User: Which surface of the phage gp6-like head-tail connector protein does this 63-residue minibinder cover?

Target: MITNGYCTIQQVKDALRISDAVDDSLLELSIEAASREIDAYCQRVFYSTTATREFVTDSNFVVQIDDLVSLTSLKTSTDRLWETTWGATDYQLEPTNGIAGGLVQPYTRIRAVGNYYFPAQLEASVQVTGVFGWSAIPLDVRMACILQAQRLFKRFDSPLGVLGMGDLGTIRVSRVDSDVQALLAPYMKVTYA

Starting binder: PSEADRREAKRQIRELMLQYEDAFRRFNAAKMKGDGAEAERVEREIDRIQDQMDQVLEDRANA

In silico complex, binder last:
């Protein structure tokens, strides 16, 4: 079983032209590891989870949040009692309509546009309940996962173990290959200054 | 390499892959909370696990 994987075992088996189940356990681990490597490279996750999370902001008007597909509730507090619940007309999820640079993506910030303001403080003052992450695995992320999982698995296909003498991952599995990096570039989390 | 050597290498790689996946989860968690010291420590752990996997493959090739 694959937990929070960005591609399926069948997709990797098709790419490797494997038709049996002999190595399914190692293939599953390869996909899970590749998926977690992609998380590290992009500094975000592409699966979704329903959760309640707390955020800090130094602005009364904007809070940066984890990737959010949908919001169920927005609460604020100065003392973690979460007594203030915001209505739908009090905030705006951004990027507006879930589109930035022409790409569909999750929301990454909340703007105060109504009667409430975010408590700007060192402690968490904003509580968001909703679906965090991505609503679907982007095609480029899925392709990156297939490629990286193949690379991790192919360790055992090399006749001499080390002789995939191309420096492109035949000896070490630590680095995301340049083709995988190119696929992932649009999805790397942007740091706001 | 013998069939027994291949089975042992596969067992070792499976165990190391579990550790590798777990280490990346811990690295990601450290980065998300801004714990740079922990992130660096876990990154070195990831490098160590990768070296161990390379060693298993080298040992299989020389068996």
């Amino acid at each position: 079983m694959i937990t929070n994987g960005y591609c399926t075992i069948q997709q990797v088996k098709d790419a490797l032209r494997i038709s049996d189940a002999v190595d399914d356990s190692l293939l599953e681990l390869s996909i899970e590891a590749a998926s977690r490597e992609i998380d590290a490279y992009c500094q975000r996750v592409f699966y979704s989870t329903t959760a309640t999370r707390e955020f800090v902001t130094d602005s009364n008007f904007v809070v940066q949040i984890d990737d959010l597909v949908s919001l169920t509730s927005l609460k604020t507090s100065t003392d973690r009692l979460w007594e203030t619940t915001w209505g739908a007309t009090d905030y705006q999820l951004e990027p507006t309509n879930g589109i930035a640079g022409g790409l569909v993506q999750p929301y990454t910030r909340i703007r105060a546009v109504g009667n409430y303001y975010f408590p700007a403080q060192l402690e968490a003052s904003v509580q968001v309940t909703g679906v965090f992450g991505w609503s679907a695995i982007p095609l480029d992320v899925r392709m990156a996962c297939i490629l990286q999982a193949q690379r991790l698995f192919k360790r055992f296909d090399s006749p001499l173990g080390v002789l995939g003498m191309g420096d492109l991952g035949t000896i070490r599995v630590s680095r995301v290959d340049s083709d995988v990096q190119a696929l992932l570039a649009p999805y790397m989390k942007v740091t706001y200054a | 390499p013998s069939e027994a050597d291949r089975r042992e290498a596969k067992r070792q790689i499976r165990e190391l892959m579990l550790q590798y996946e777990d280490a990346f989860r811990r690295f990601n968690a450290a980065k998300m909370k801004g714990d740079g010291a922990e992130a660096e420590r876990v990154e070195r752990e990831i490098d160590r696990i990768q070296d161990q996997m390379d060693q298993v493959l080298e040992d299989r090739a020389n068996a």

Reply: Mainly a helical face from target Ser25 to Ala40, where Leu29 and Ala33 lie among the charged Glu32, Arg36 and Glu37. The binder's first helix runs along it, and both binder helices reach a neighbouring target patch around Arg155 and Phe156. All structures and outcomes here are computed, with no experiment behind them.

User: With the starting binder as the current lead, what does the mutation Gln50Glu do?

Reply: It is predicted to be tolerated. On the second helix, Gln50 only grazes target Arg172, and glutamate likewise just brushes target Arg155 and Arg175. Binder Asp47 gains a salt bridge to Arg175, but without a clear benefit the mutation is not kept.

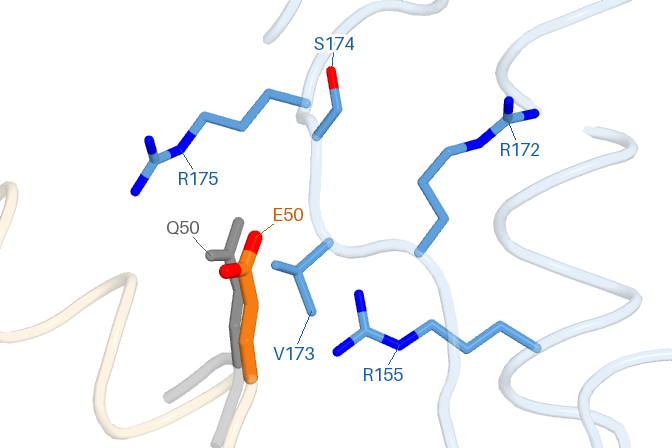
Gln50Glu, with the old side chain in gray, the new one in orange, and target residues including Arg155, Arg172 and Arg175 in blue. Only one of the repeated predictions is pictured each time, with dashes for its possible hydrogen bonds; the text counts only contacts that most of the models share.

User: What about Arg60Asp, further along that helix?

Reply: Predicted affinity holds steady, so the lead stays. The arginine skims target Phe156, Ser158 and Gly161, whereas aspartate rests against target Leu160. Tolerance of a charge reversal suggests that charge matters little here.

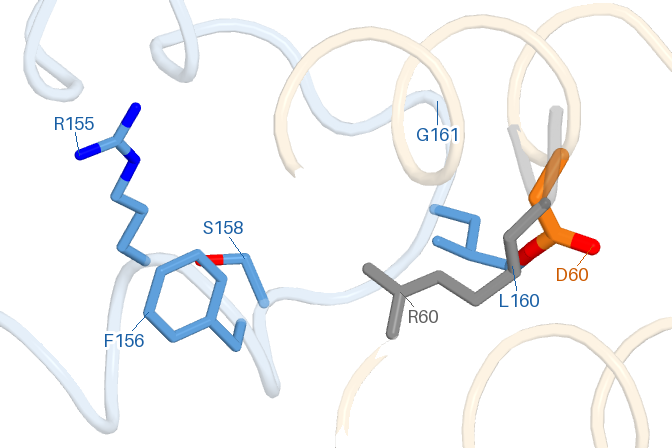
Arg60Asp beside target Phe156, Ser158, Leu160 and Gly161.

User: And Lys31Met, on the first helix?

Reply: The modelled interaction is about as strong as before. Methionine turns a glancing contact with target Gln43 into closer packing, but this edge of the site seems to offer little, and Lys31 stays.

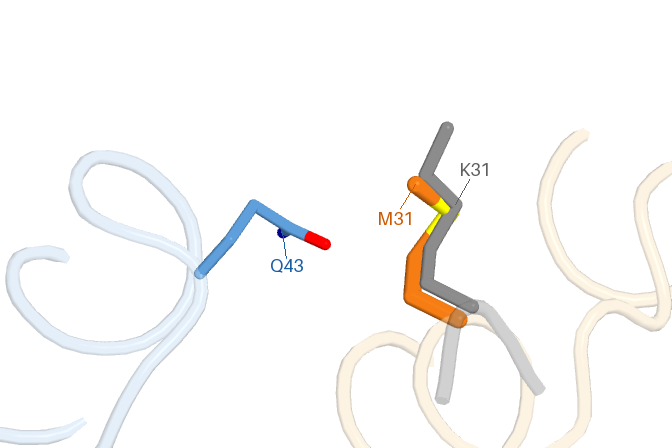
Lys31Met beside target Gln43.

User: How does the Met17Lys mutant fare?

Reply: It shows a large predicted loss. Met17, on the first helix, nestles against target Leu29, Ser30 and Leu152, while the mutant cannot be placed reliably on the target. Burying a charge in that largely nonpolar spot is the likely cost.

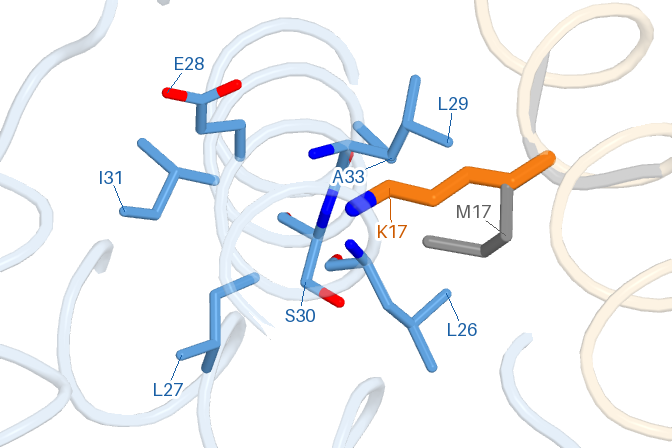
Met17Lys laid onto the lead's pose, with target Leu26, Leu29, Ser30 and Ala33.

User: What happens with Asn28Lys?

Reply: Predicted affinity falls sharply. Late in the first helix, Asn28 fits against target Asp39 and Ala40 and hydrogen-bonds to the Ala40 backbone. The mutant has no dependable bound arrangement, perhaps because lysine is too long for that close approach.

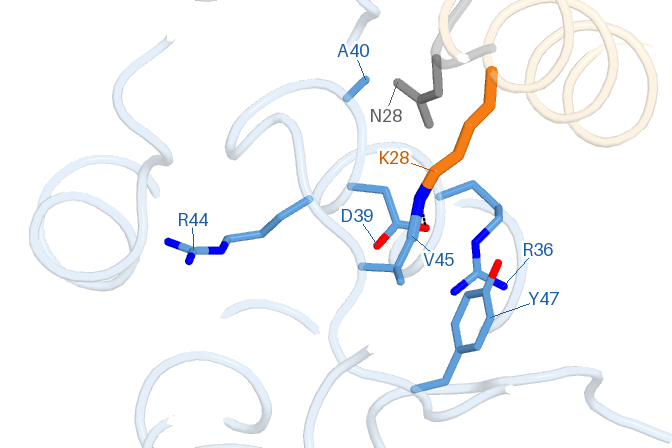
Asn28Lys with target Arg36, Asp39 and Ala40.

User: And Phe24Lys, one turn earlier?

Reply: That is a far poorer predicted binder. The ring of Phe24 lies across target Arg36, Glu37 and Ala40, and with lysine the binder's placement becomes uncertain. Even charged residues offer carbon surfaces for packing, which a broad ring probably covers better than a flexible chain.

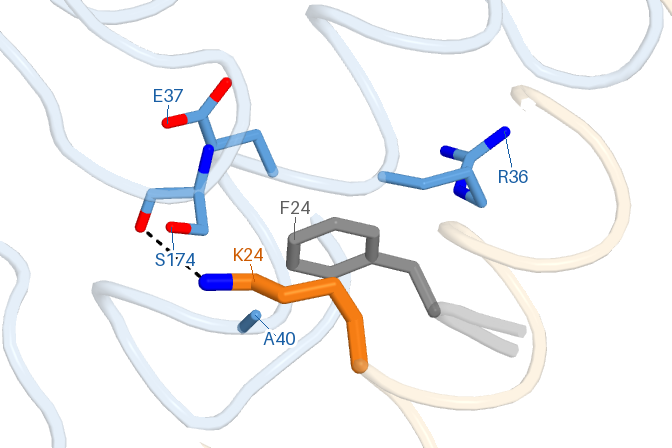
Phe24Lys with target Arg36, Glu37 and Ala40.

User: What does Met17Tyr do?

Reply: The modelled interaction gets much weaker. Tyrosine keeps methionine's partners, adds target Leu26 and hydrogen-bonds to the backbone of target Leu152, so the contacts don't explain the loss. Taken with lysine, it suggests that this spot prefers a side chain both pliable and nonpolar.

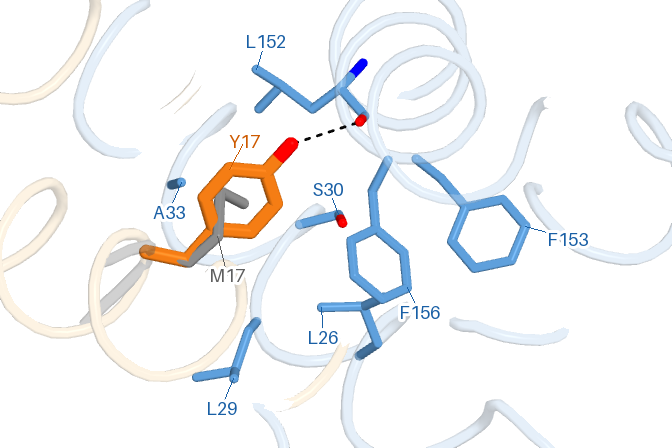
Met17Tyr among target Leu26, Leu29, Ser30 and Leu152.

User: How about Tyr20Phe?

Reply: It is predicted to be severely damaging. In the middle of the interface, Tyr20 sits against target Ala33 and Glu37 and hydrogen-bonds to the glutamate. Phenylalanine loses that bond and makes only faint contact with target Ala33, Leu152 and Ile171. Since the residues differ by just a hydroxyl, that group probably anchors the ring.

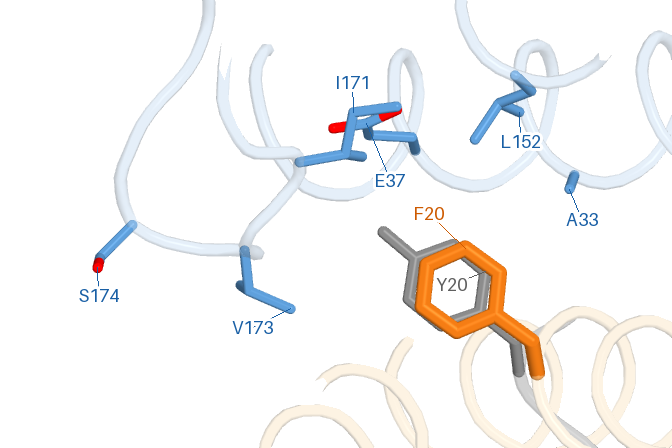
Tyr20Phe with target Ala33, Glu37, Leu152 and Ile171.

User: What comes of Asn28Ile?

Reply: A predicted loss, though smaller than with lysine. Isoleucine still meets target Asp39 and Ala40, but its side chain cannot hydrogen-bond to their backbone. A new bond from binder Arg60 to the backbone of target Phe156 apparently fails to compensate.

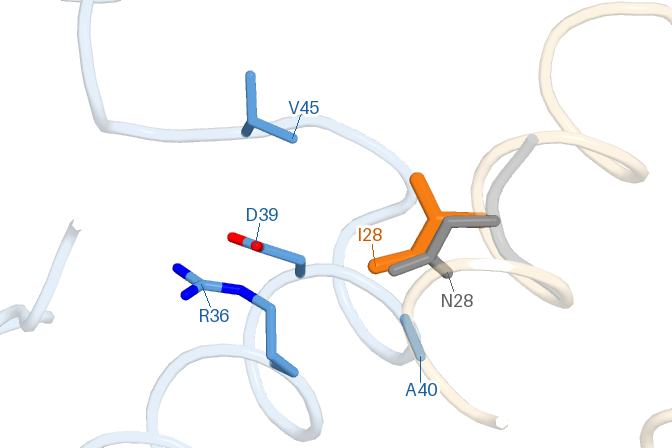
Asn28Ile beside target Arg36, Asp39 and Ala40.

User: And the Phe24Gln mutant?

Reply: Its predicted affinity falls steeply. The ring that covers target Arg36, Glu37 and Ala40 is gone, and no trustworthy pose emerges. Neutral glutamine fares as poorly as lysine, which points to lost aromatic packing as the shared cause.

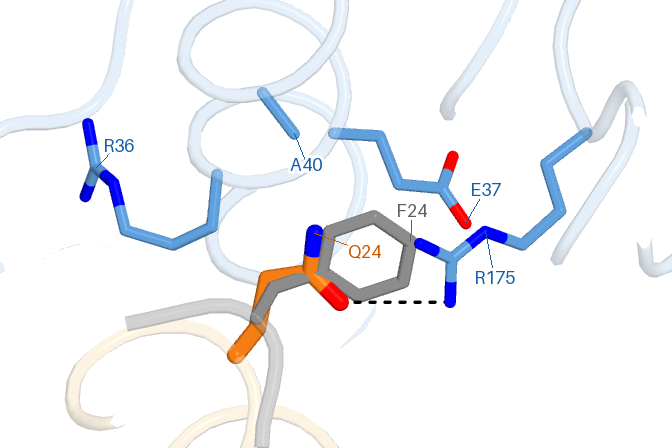
Phe24Gln with target Arg36, Glu37, Ala40 and Arg175.

User: On the second helix, what does Asp54Trp do?

Reply: It makes a poorer predicted binder. Asp54 has no consistent partner in the lead, while tryptophan leans on target Arg155 and Leu168. Binder Phe24, Glu43 and Asp47 also pick up target Arg175. These added contacts leave the loss unexplained.

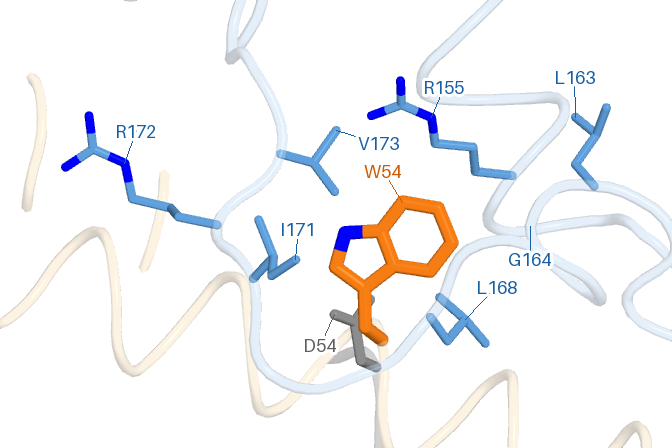
Asp54Trp with target residues including Arg155 and Leu168.

User: What about Tyr20Lys?

Reply: The predicted loss is large. Lysine could in principle pair with target Glu37, the tyrosine's hydrogen-bond partner, yet the mutant finds no convincing position. An opposite charge seems no substitute for the ring and its hydroxyl.

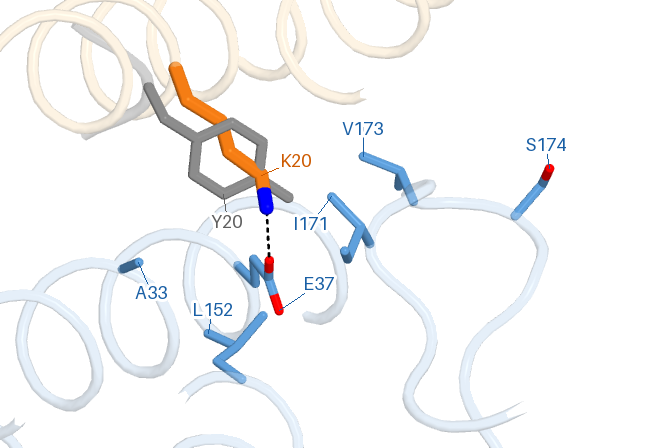
Tyr20Lys near target Ala33, Glu37 and Leu152.

User: How does Glu21Asp compare?

Reply: The modelled interaction gets weaker. Glu21, on the first helix, lies along target Glu32, Ala33 and Arg36. Aspartate, one carbon shorter, gives up that packing and holds its negative charge near Glu32, where repulsion is likely.

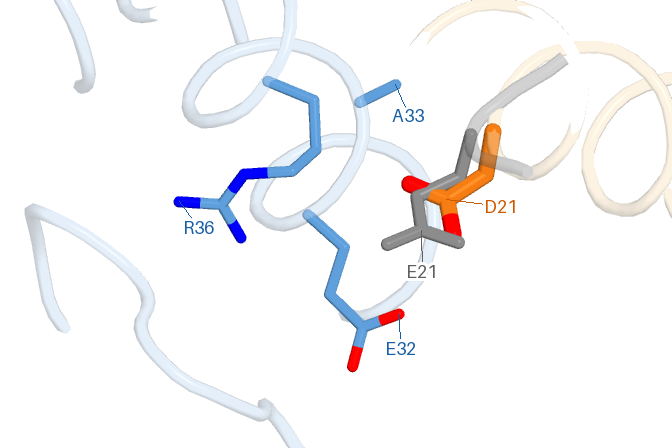
Glu21Asp with target Glu32, Ala33 and Arg36.

User: And Arg25Pro?

Reply: It is predicted to be damaging. Arg25 rests on target Arg36, whereas proline has no lasting contact and may distort the first helix, since it lacks a backbone hydrogen-bond donor. Binder Glu43, Ile46 and Asp47 gain contacts with target Arg175, apparently too little to offset this.

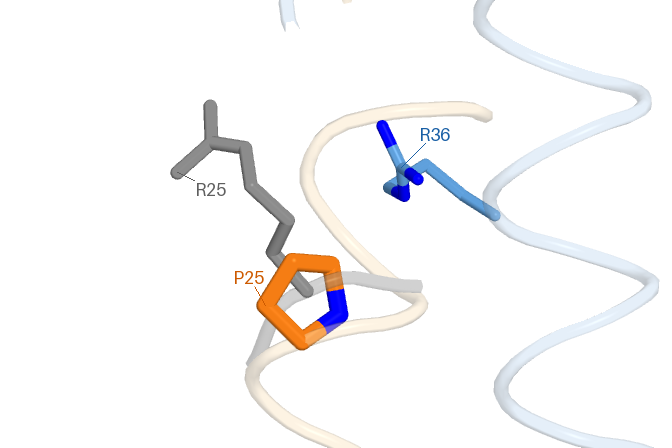
Arg25Pro beside target Arg36.

User: What happens with Tyr20Trp?

Reply: It is a much poorer predicted binder, so the starting design remains the current lead. Where tyrosine fits against target Ala33 and Glu37, tryptophan leaves the bound arrangement in doubt. Its ring system may be too bulky, and like phenylalanine and lysine it lacks the hydroxyl that bonds to Glu37.

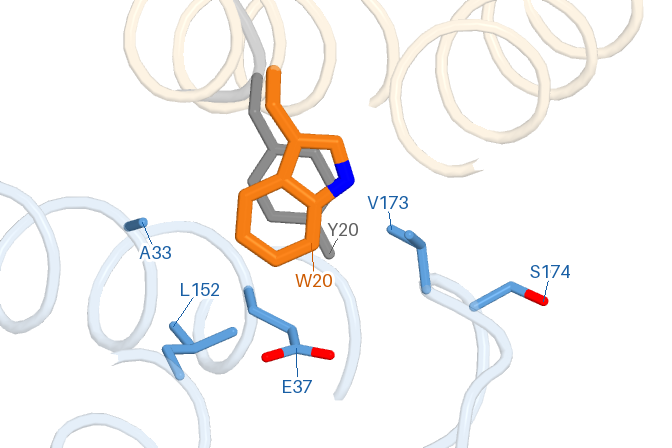
Tyr20Trp near target Ala33, Glu37 and Leu152.

User: What does Arg14Lys do?

Reply: Predicted affinity rises, and this mutant becomes the current lead. Lysine preserves this first-helix position's hydrogen bond to target Ser25 and adds packing against target Leu26 and Leu29. Its slimmer chain may settle against the leucines more easily than arginine does.

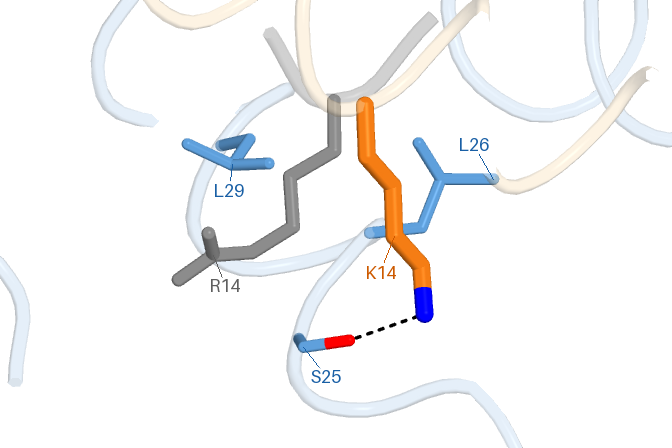
Arg14Lys with target Ser25, Leu26 and Leu29.

User: With Lys14 in place, how does Glu21Ile fare?

Reply: It brings a large predicted gain and is carried forward. Isoleucine keeps contact with target Glu32 and Ala33 and trades target Arg36 for Leu29. Binder Arg25 also leaves Arg36 and forms a salt bridge with Glu32. Unlike glutamate or aspartate, isoleucine puts no negative charge beside Glu32, and it probably suits the nonpolar Leu29 and Ala33 better.

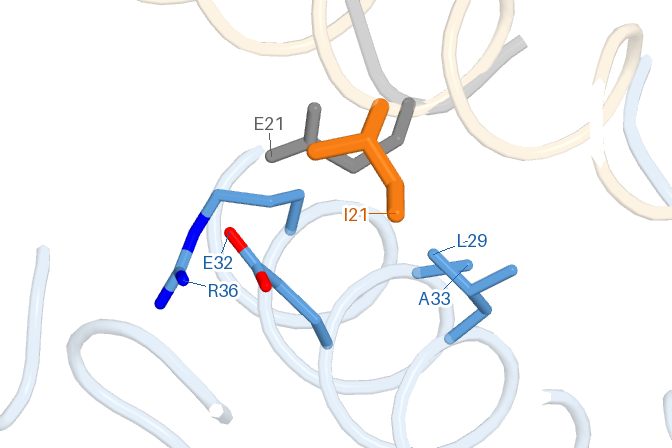
Glu21Ile with target Leu29, Glu32, Ala33 and Arg36.

User: Which design is the best overall?

Reply: The one carrying Arg14Lys and Glu21Ile, a far better predicted binder than the start. In its confidently modelled interface, the second helix also forms salt bridges, from binder Asp47 and Asp51 to target Arg172 and from binder Asp54 to target Arg155.

Its sequence: PSEADRREAKRQIKELMLQYIDAFRRFNAAKMKGDGAEAERVEREIDRIQDQMDQVLEDRANA

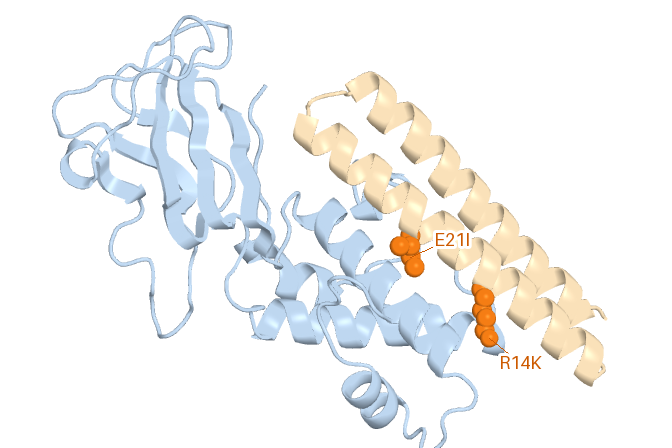
The whole final complex, with the target in pale blue, the binder in pale orange, and the side chains from Arg14Lys and Glu21Ile as orange spheres.

User: So what does this target want from a binder?

Reply: The predictions favor a helix whose positions 17, 20, 21, 24 and 28 carry the interface. They prefer flexible, nonpolar methionine at 17 and hydrophobic isoleucine at 21, both against target Leu29. Tyrosine at 20 supplies a hydroxyl for target Glu37, phenylalanine at 24 covers target Arg36, Glu37 and Ala40, and compact, polar asparagine at 28 bonds to the target backbone. Beside this core, lysine is favored over arginine at 14, while the mutations at 31, 50 and 60 make little difference.

They argue against lysine at 17, 20, 24 or 28, larger rings at 17 or 20, and loss of the hydroxyl at 20, the ring at 24 or the hydrogen bond at 28. They also disfavor proline at 25, tryptophan at 54, and an acidic side chain at 21, next to target Glu32.